# A nanobody against a bacterial threonine transporter

A negatively charged glutamate sits on a helix of the target, a bacterial threonine transporter, with greasy leucine and valine side chains nearby. The binder is a nanobody that lies across this mixed surface.

Target sequence (possibly one domain of the protein): MVAPMTPPLVFNGPVEMGLRSLILLLEAFPYGLDLQRLVVLDYLLVHSGDIANGPRSLHPPSPLRAGEVAIRRGLVEHGLHLYGCRGLIARQLDAEGIRYVAEEGAAALLDALSSNYVTGLRERAEWVIEKFGPLTDEEVETVLSETIGRWRTEFAVIEGEEATL

Starting nanobody: EVQLVESGGGLVQAGGSLRLSCAASGSISPDNVLRWYRQAPGKQRELVASILINGTRYYVDSVKGRFTISRDNAENTLYLQMNSLKPEDTAVYYCWDQPPGSIFLGYWGQGTQVTVSS

In silico complex, binder last:
Amino acid sequence: MVAPMTPPLVFNGPVEMGLRSLILLLEAFPYGLDLQRLVVLDYLLVHSGDIANGPRSLHPPSPLRAGEVAIRRGLVEHGLHLYGCRGLIARQLDAEGIRYVAEEGAAALLDALSSNYVTGLRERAEWVIEKFGPLTDEEVETVLSETIGRWRTEFAVIEGEEATL
Amino acid sequence: EVQLVESGGGLVQAGGSLRLSCAASGSISPDNVLRWYRQAPGKQRELVASILINGTRYYVDSVKGRFTISRDNAENTLYLQMNSLKPEDTAVYYCWDQPPGSIFLGYWGQGTQVTVSS
């Protein structure tokens, strides 16, 4: 197998998506996050500049095209599986469904990573969890719909397939 | 240790109005997430309205256009103005305060009874 290119320009493969999810989960620890919340927070993690007073985005501006959210969800889910197999992310089942939690050893792994990119991700994860962690799904939807004009169109259509035409 | 005390509840006829107050023992910063919840007999507690980051306000659909959430930072007080009240609004109303830096922890008030007669 050919080694992956380094550095990738904007790389949303499942290995990187799993890393970004792990960073978010570590910041939320000991509380768990479900898949849909992780997909939303992952977007904000790398496009934080879309939010007023947010940190500069790590990724170039991204038009929210039809289908992009579903692709991101699949990649996040795959990344969660990969990191679950490595014992870094635990999957918890409760009355409200499936939540993901960082395993105890995850902090040591992240502390060993010293790149400017990973440092930037950790700083932005702190901001993302501080600002959005306390909010319900409906509250997050309301804030993002008021702030990111295309949010309602792209995310409502993908998630529900019942979005009003 | 923040204490929250609700007041302003009572008995009112359908179509009437009430204004609930929630006084906080500590300072309420602009960055707090502030909420009103309600719980009718035999039902789960439900979110009614929120003041969120950047001043965005959320309302559950059943109260949109009738209820208004607001705050007075100088008096450390959260309000819920309830207009056009319906019997379905009968519940104990609770305020909630989540200070910044408290990711999933917040403080509940003791509750105030609102009863709307038909």

That glutamate is the target's E139. Numbering runs sequentially along each chain and follows no antibody scheme. Nothing here is measured: all structures and effects on binding are a model's predictions.

Each variant makes its swaps in the binder and is compared with the running best, initially the starting nanobody.

## R35K + S50L

Problem: How is predicted binding affected by R35K + S50L?

Solution: Negatively, by a large margin. The binder's R35, in CDR1, forms a salt bridge with the target's E139 and a hydrogen bond to the backbone of target P134. Its S50, in CDR2, also hydrogen-bonds to E139. The variant has no reliable pose. Lysine offers fewer bonding directions than arginine and leucine lacks serine's hydroxyl, so either swap could leave the glutamate poorly partnered.

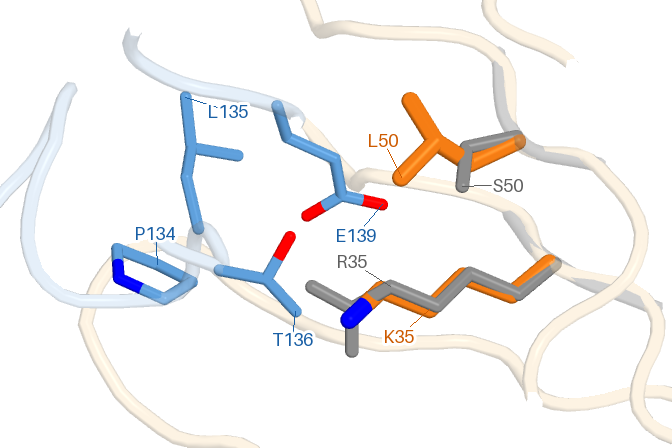
R35K + S50L laid onto the earlier pose near target P134 and E139, with old side chains gray, new ones orange and target residues blue. The close-ups each come from a single predicted structure, whose polar contacts are dashed; some don't hold up in repeat predictions, and the text doesn't count them.

## N54V + F104I

Problem: Plainly put, is N54V + F104I predicted to help or harm binding?

Solution: Neither, really. In CDR2, N54 only grazes the target's T147, and valine makes similarly faint contact. In CDR3, isoleucine rests against the target's Y31 as F104 does, one hydrophobic side chain standing in for another. The binder's G101 gains a backbone hydrogen bond with target E130, while its V33 loses target L135. The running best stays.

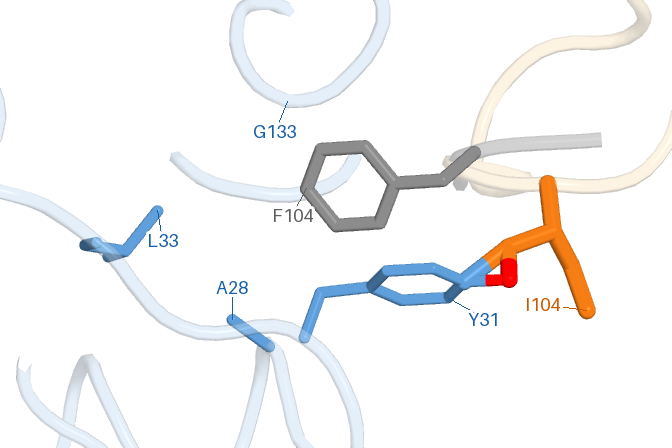
F104I beside target A28, Y31 and G133.

## L52W

Problem: Is predicted binding lower or higher after L52W?

Solution: Far lower. The binder's L52, in CDR2, nestles against the target's E139 and V143. With tryptophan there, the model cannot place the binder with confidence. The double ring is probably too bulky for a space that suits leucine.

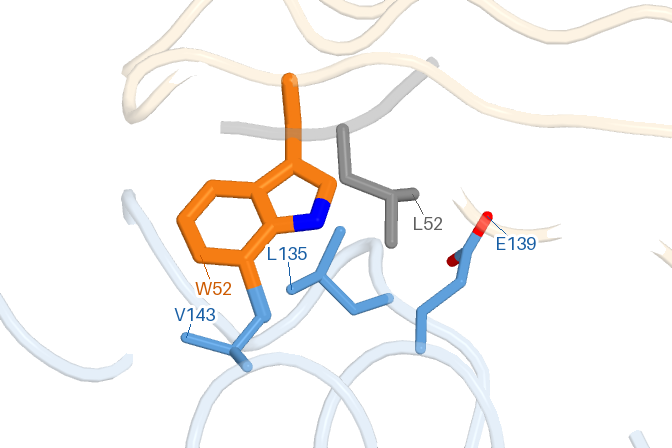
L52W among target L135, E139 and V143.

## T56I + Y58F

Problem: How is predicted binding affected by T56I + Y58F?

Solution: Positively, and this becomes the running best. In CDR2, T56 touches the target's T142, V143 and E146, hydrogen-bonding to the last; isoleucine keeps just V143. F58 retains tyrosine's contacts with target E138 and E139 and adds T142. The binder's L52 now reaches target L135 while V33 loses it, and its N54 bonds to the backbone of target A52.

Both swaps remove a hydroxyl, which suggests that this helix face favors nonpolar packing, though neither can take the credit alone.

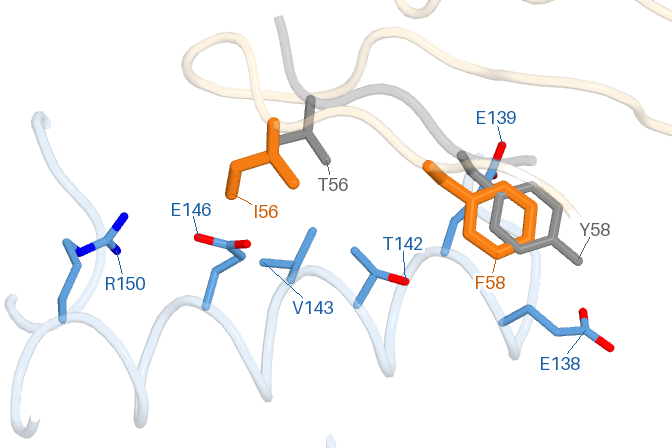
T56I + Y58F along target E138, E139, T142, V143 and E146.

## S50L + I103M

Problem: Does the model say S50L + I103M helps or harms binding?

Solution: It harms it badly. The binder's S50 hydrogen-bonds to the target's E139, and its I103, in CDR3, lies against target I129 and G133. No dependable pose survives the swaps. This repeats the earlier result with S50L, making a bulky nonpolar group beside the glutamate the likelier cause, although S50L is never tried alone.

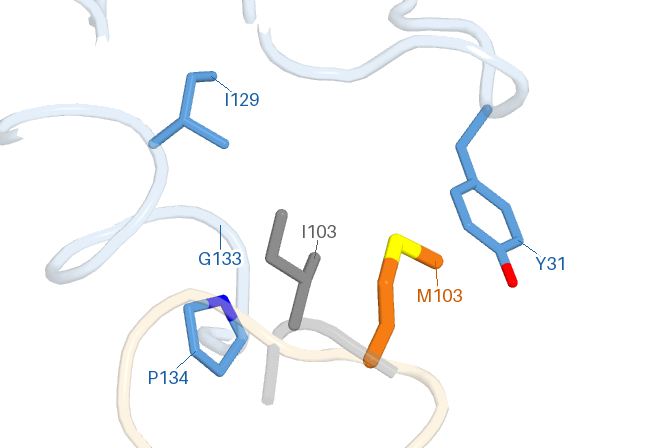
I103M laid onto the earlier pose near target Y31, I129 and G133.

## R35Y + P100Q

Problem: Is binding expected to be lower or higher after R35Y + P100Q?

Solution: Much lower. Tyrosine cannot reproduce the salt bridge from the binder's R35 to the target's E139, and the modelled pose becomes uncertain. P100 only brushes target E130, though replacing a proline could loosen CDR3. The arginine looks the greater loss, but the swaps are not separated.

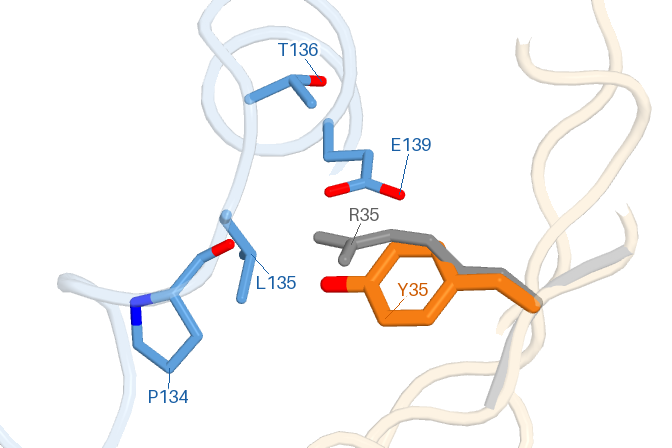
R35Y laid onto the earlier pose near target P134 and E139.

## Q98K

Problem: What does Q98K do to predicted binding?

Solution: It improves it, and the swap joins the running best. The binder's Q98, in CDR3, leans on the target's P134. Lysine keeps that contact and adds a salt bridge to target E130. The binder's G101 also bonds to E130 through its backbone, and V33 regains target L135. Lysine plausibly suits the spot because its carbon chain can lie on the proline while its charged tip reaches the glutamate.

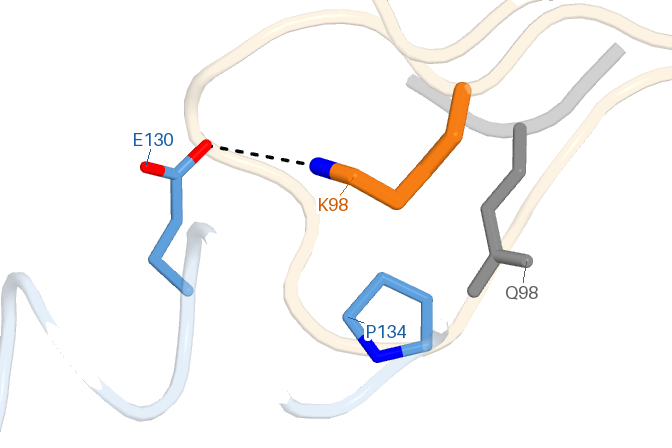
Q98K beside target E130 and P134.

## I53V + G55I

Problem: In plain terms, is I53V + G55I predicted to help or harm binding?

Solution: Harm, and heavily. The binder's I53, in CDR2, touches the target's K131, F132 and V143, whereas the shorter valine holds no lasting contact. Position 55 stays off the target with either residue, and the binder's N54 loses its bond to target A52. Lost reach could explain this, as could strain from replacing a flexible glycine in the loop.

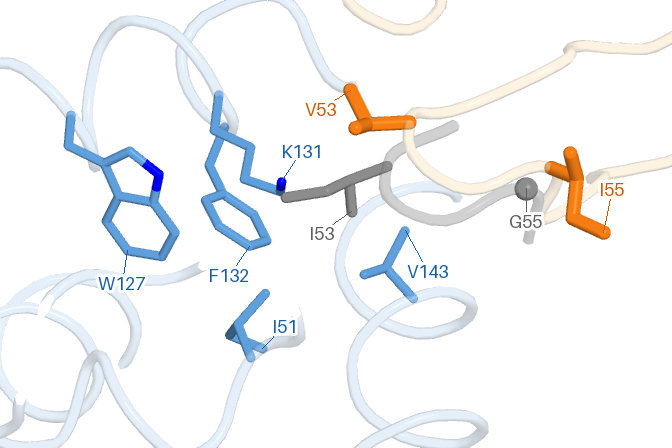
I53V + G55I near target K131, F132 and V143.

## R57Y + G101N

Problem: Is computed binding lower or higher after R57Y + G101N?

Solution: Lower. In CDR2, R57 skims the target's T142 and E162, and tyrosine skims only T142. In CDR3, asparagine loses the backbone hydrogen bond from G101 to target E130. That bond may need a shape that glycine adopts more easily, though removing a positive charge near an acidic surface could also matter.

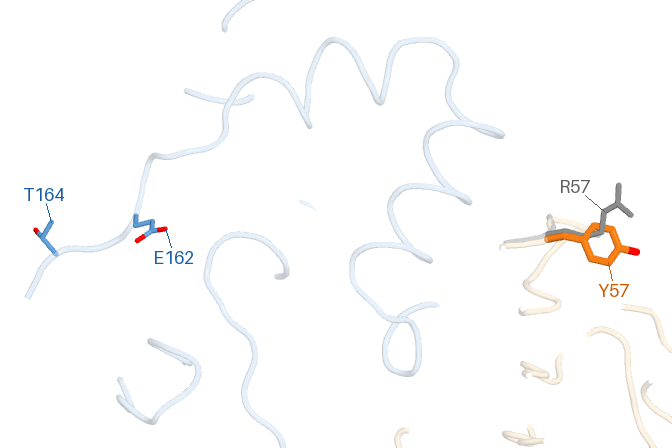
R57Y near target E162 and T164.

## I103P

Problem: How is predicted binding affected by I103P?

Solution: It isn't, really. Proline sits against the target's I129 as isoleucine does, and the binder's neighboring F104 gains target A28. A compact nonpolar ring seems sufficient here, but the running best is unchanged.

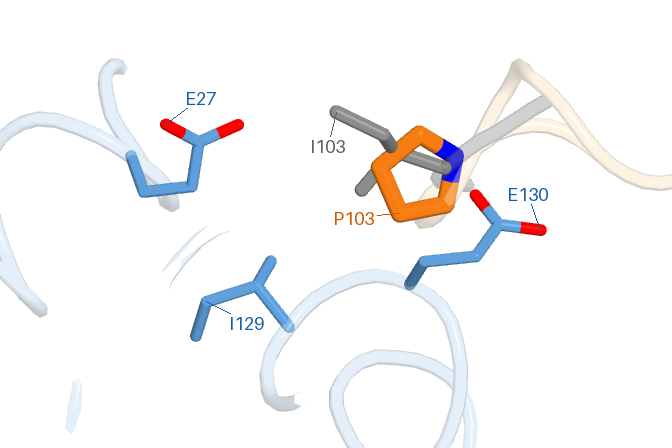
I103P near target E27, I129 and E130.

## D31Y + F104W

Problem: Is D31Y + F104W expected to help or harm binding?

Solution: Harm. The binder's D31, in CDR1, forms a salt bridge with the target's K131, which uncharged tyrosine merely grazes. At binder position 104, tryptophan keeps phenylalanine's contacts with target Y31 and G133 but loses I129. Either the missing charge pair or the larger ring's fit could be responsible.

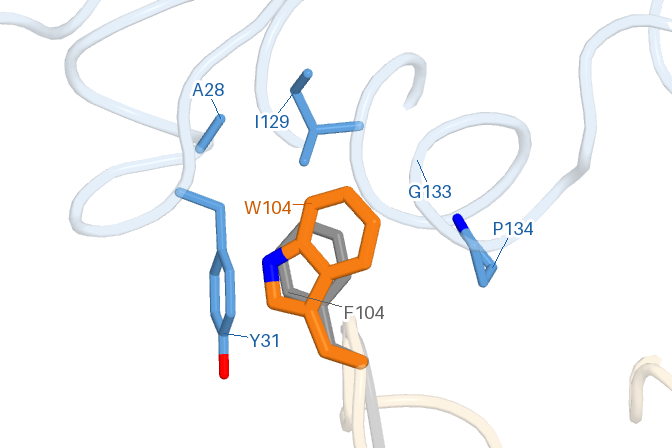
F104W among target A28, Y31, I129 and G133.

## R57P + F58T

Problem: Is predicted binding lower or higher after R57P + F58T?

Solution: Lower by a wide margin. The binder's F58 covers the target's E138 and E139, while R57 makes only glancing contact. The variant finds no convincing pose. Threonine cannot supply an aromatic ring's broad surface, and proline may distort the backbone at the end of CDR2.

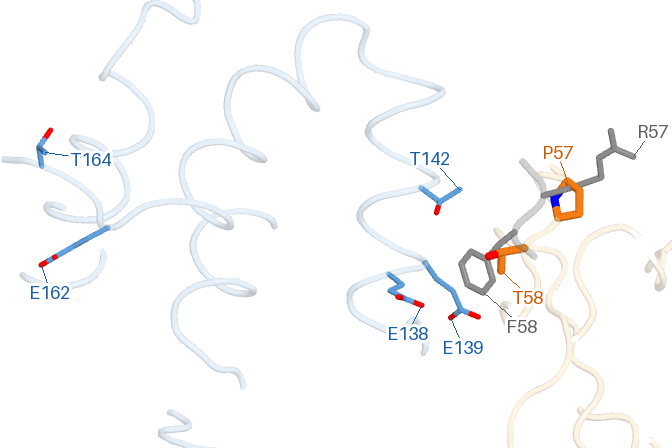
R57P + F58T near target E138, E139, T142 and E162.

## S102D + I103P

Problem: How does predicted binding respond to S102D + I103P?

Solution: It hardly moves. The binder's S102 just brushes the target's E130, and aspartate makes no persistent contact, perhaps keeping clear of the like charge. Proline again holds on to target I129. Position 102 appears to contribute little, and the running best stays.

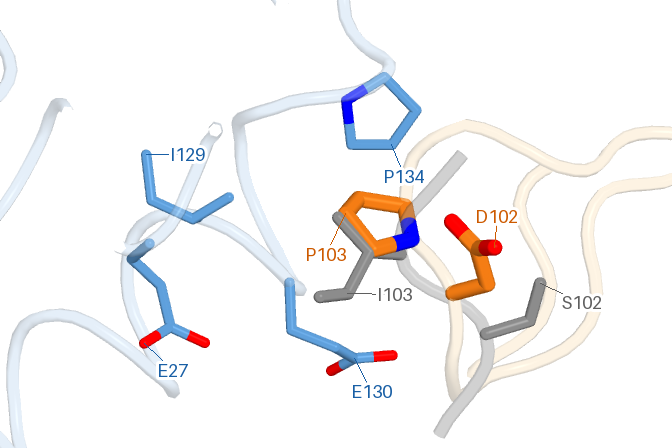
S102D + I103P near target I129 and E130.

## P30D + I103P

Problem: Plainly, does the model say P30D + I103P helps or harms binding?

Solution: It helps, and both swaps enter the running best. The binder's P103 keeps the target's I129, and its F104 gains target A28, just as with I103P alone. Since that variant makes no real difference, the gain points to P30D, alone or in combination. Yet neither proline nor aspartate at this CDR1 position stays in touch with the target, so the contacts do not explain it.

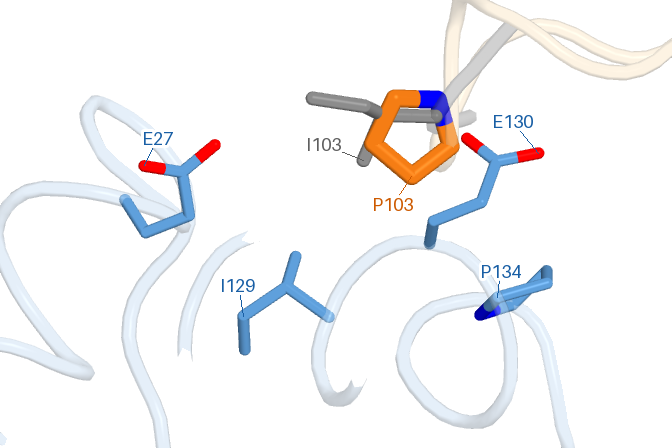
I103P near target I129, E130 and P134.

## V33P + K98G

Problem: Is modelled binding lower or higher after V33P + K98G?

Solution: Far lower. In CDR1, proline keeps V33's contact with the target's L135 and adds P134, and the binder's S50 settles against target E139. Glycine, however, gives up K98's salt bridge to target E130 and its contact with P134. The binder's G101 and P103 also lose their holds on target E130 and I129. This suggests that lysine helps seat CDR3, although the new proline may share the blame.

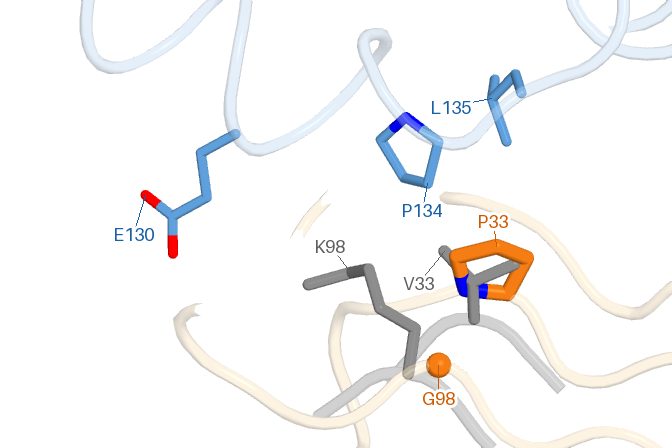
V33P + K98G beside target E130, P134 and L135.

## N54T + I56L

Problem: How is predicted binding affected by N54T + I56L?

Solution: Very negatively. By now the binder's N54 hydrogen-bonds to the target's N53 and the backbone of target A52, and threonine loses both bonds. Leucine keeps I56's contacts with target V143 and E146, while the binder's framework L47 loses target E139. The asparagine's bonds are a plausible cause; the earlier, tolerated N54V comes from a design that lacks them.

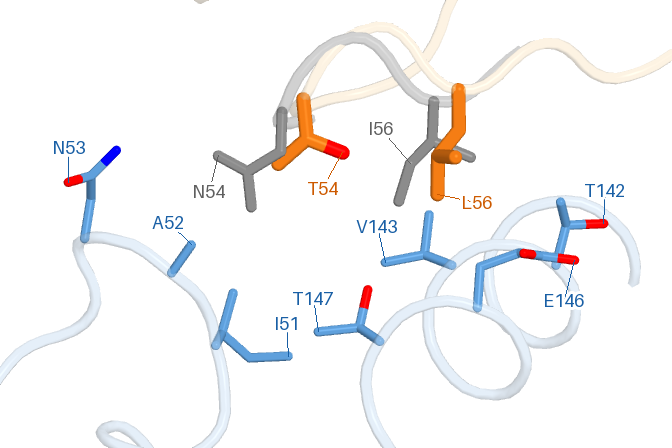
N54T + I56L near target A52, N53, V143 and E146.

## P100R + F104L

Problem: Is P100R + F104L predicted to help or harm binding?

Solution: Harm, severely. Arginine presses against the target's E130, which P100 only grazes, but forms no salt bridge. Leucine keeps F104's contacts with target Y31 and G133 and adds P134, but loses A28 and I129. The binder's P103 also loses I129, while its L105 picks up target Y31. CDR3 seems to shift, perhaps for want of the proline; since isoleucine is tolerated at 104 earlier, losing the aromatic ring may not be the whole story.

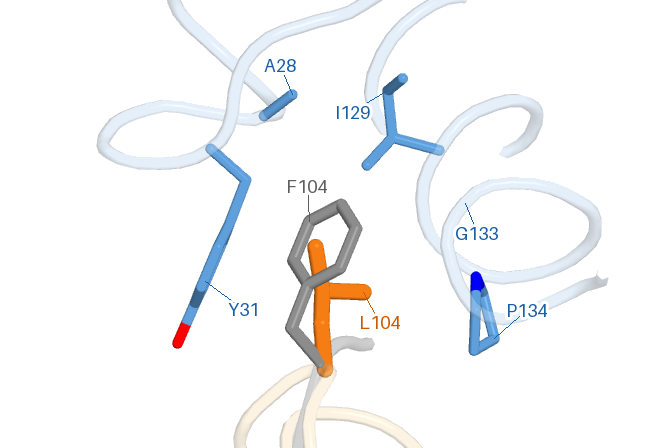
F104L among target A28, Y31, I129, G133 and P134.

## The final design

The best design overall carries P30D + T56I + Y58F + Q98K + I103P. It has a confidently modelled interface and is predicted to bind far better than the start.

Final nanobody: EVQLVESGGGLVQAGGSLRLSCAASGSISDDNVLRWYRQAPGKQRELVASILINGIRFYVDSVKGRFTISRDNAENTLYLQMNSLKPEDTAVYYCWDKPPGSPFLGYWGQGTQVTVSS

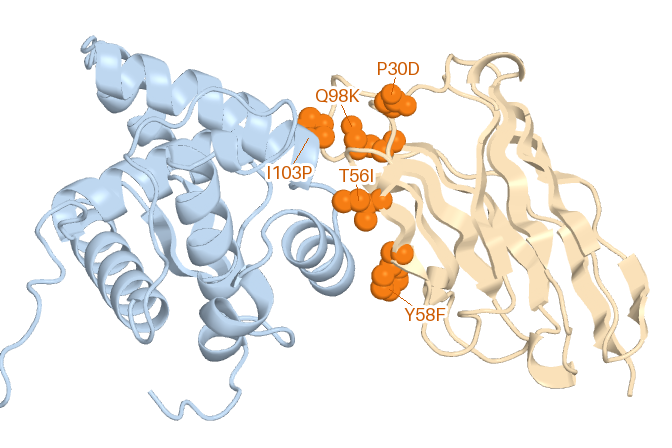
The final complex, with the target pale blue, the binder pale orange and the side chains that differ from the start as orange spheres.

## What this target wants from a binder

The predictions favor matched charges and polar partners: binder R35 and S50 for the target's E139, binder K98 for target E130, and binder D31 for target K131. They also favor keeping binder N54 to bond with target A52 and N53, and G101 for its backbone bond to target E130.

Around these, they favor well-sized nonpolar side chains. The binder's L52, I53 and I56 gather on the target's V143, and its F58 covers target E138 and E139. In CDR3, isoleucine or proline at 103 meets target I129, while F104 spans target A28, Y31, I129 and G133. Aspartate at binder position 30 is favored alongside P103, for reasons that remain unclear.

The clearest thing to avoid is tryptophan at binder position 52. With less certainty, since these swaps come in pairs, the predictions also disfavor leucine at 50, replacing R35 or P100, shrinking I53, F58 or K98, and adding side chains at G55 or G101.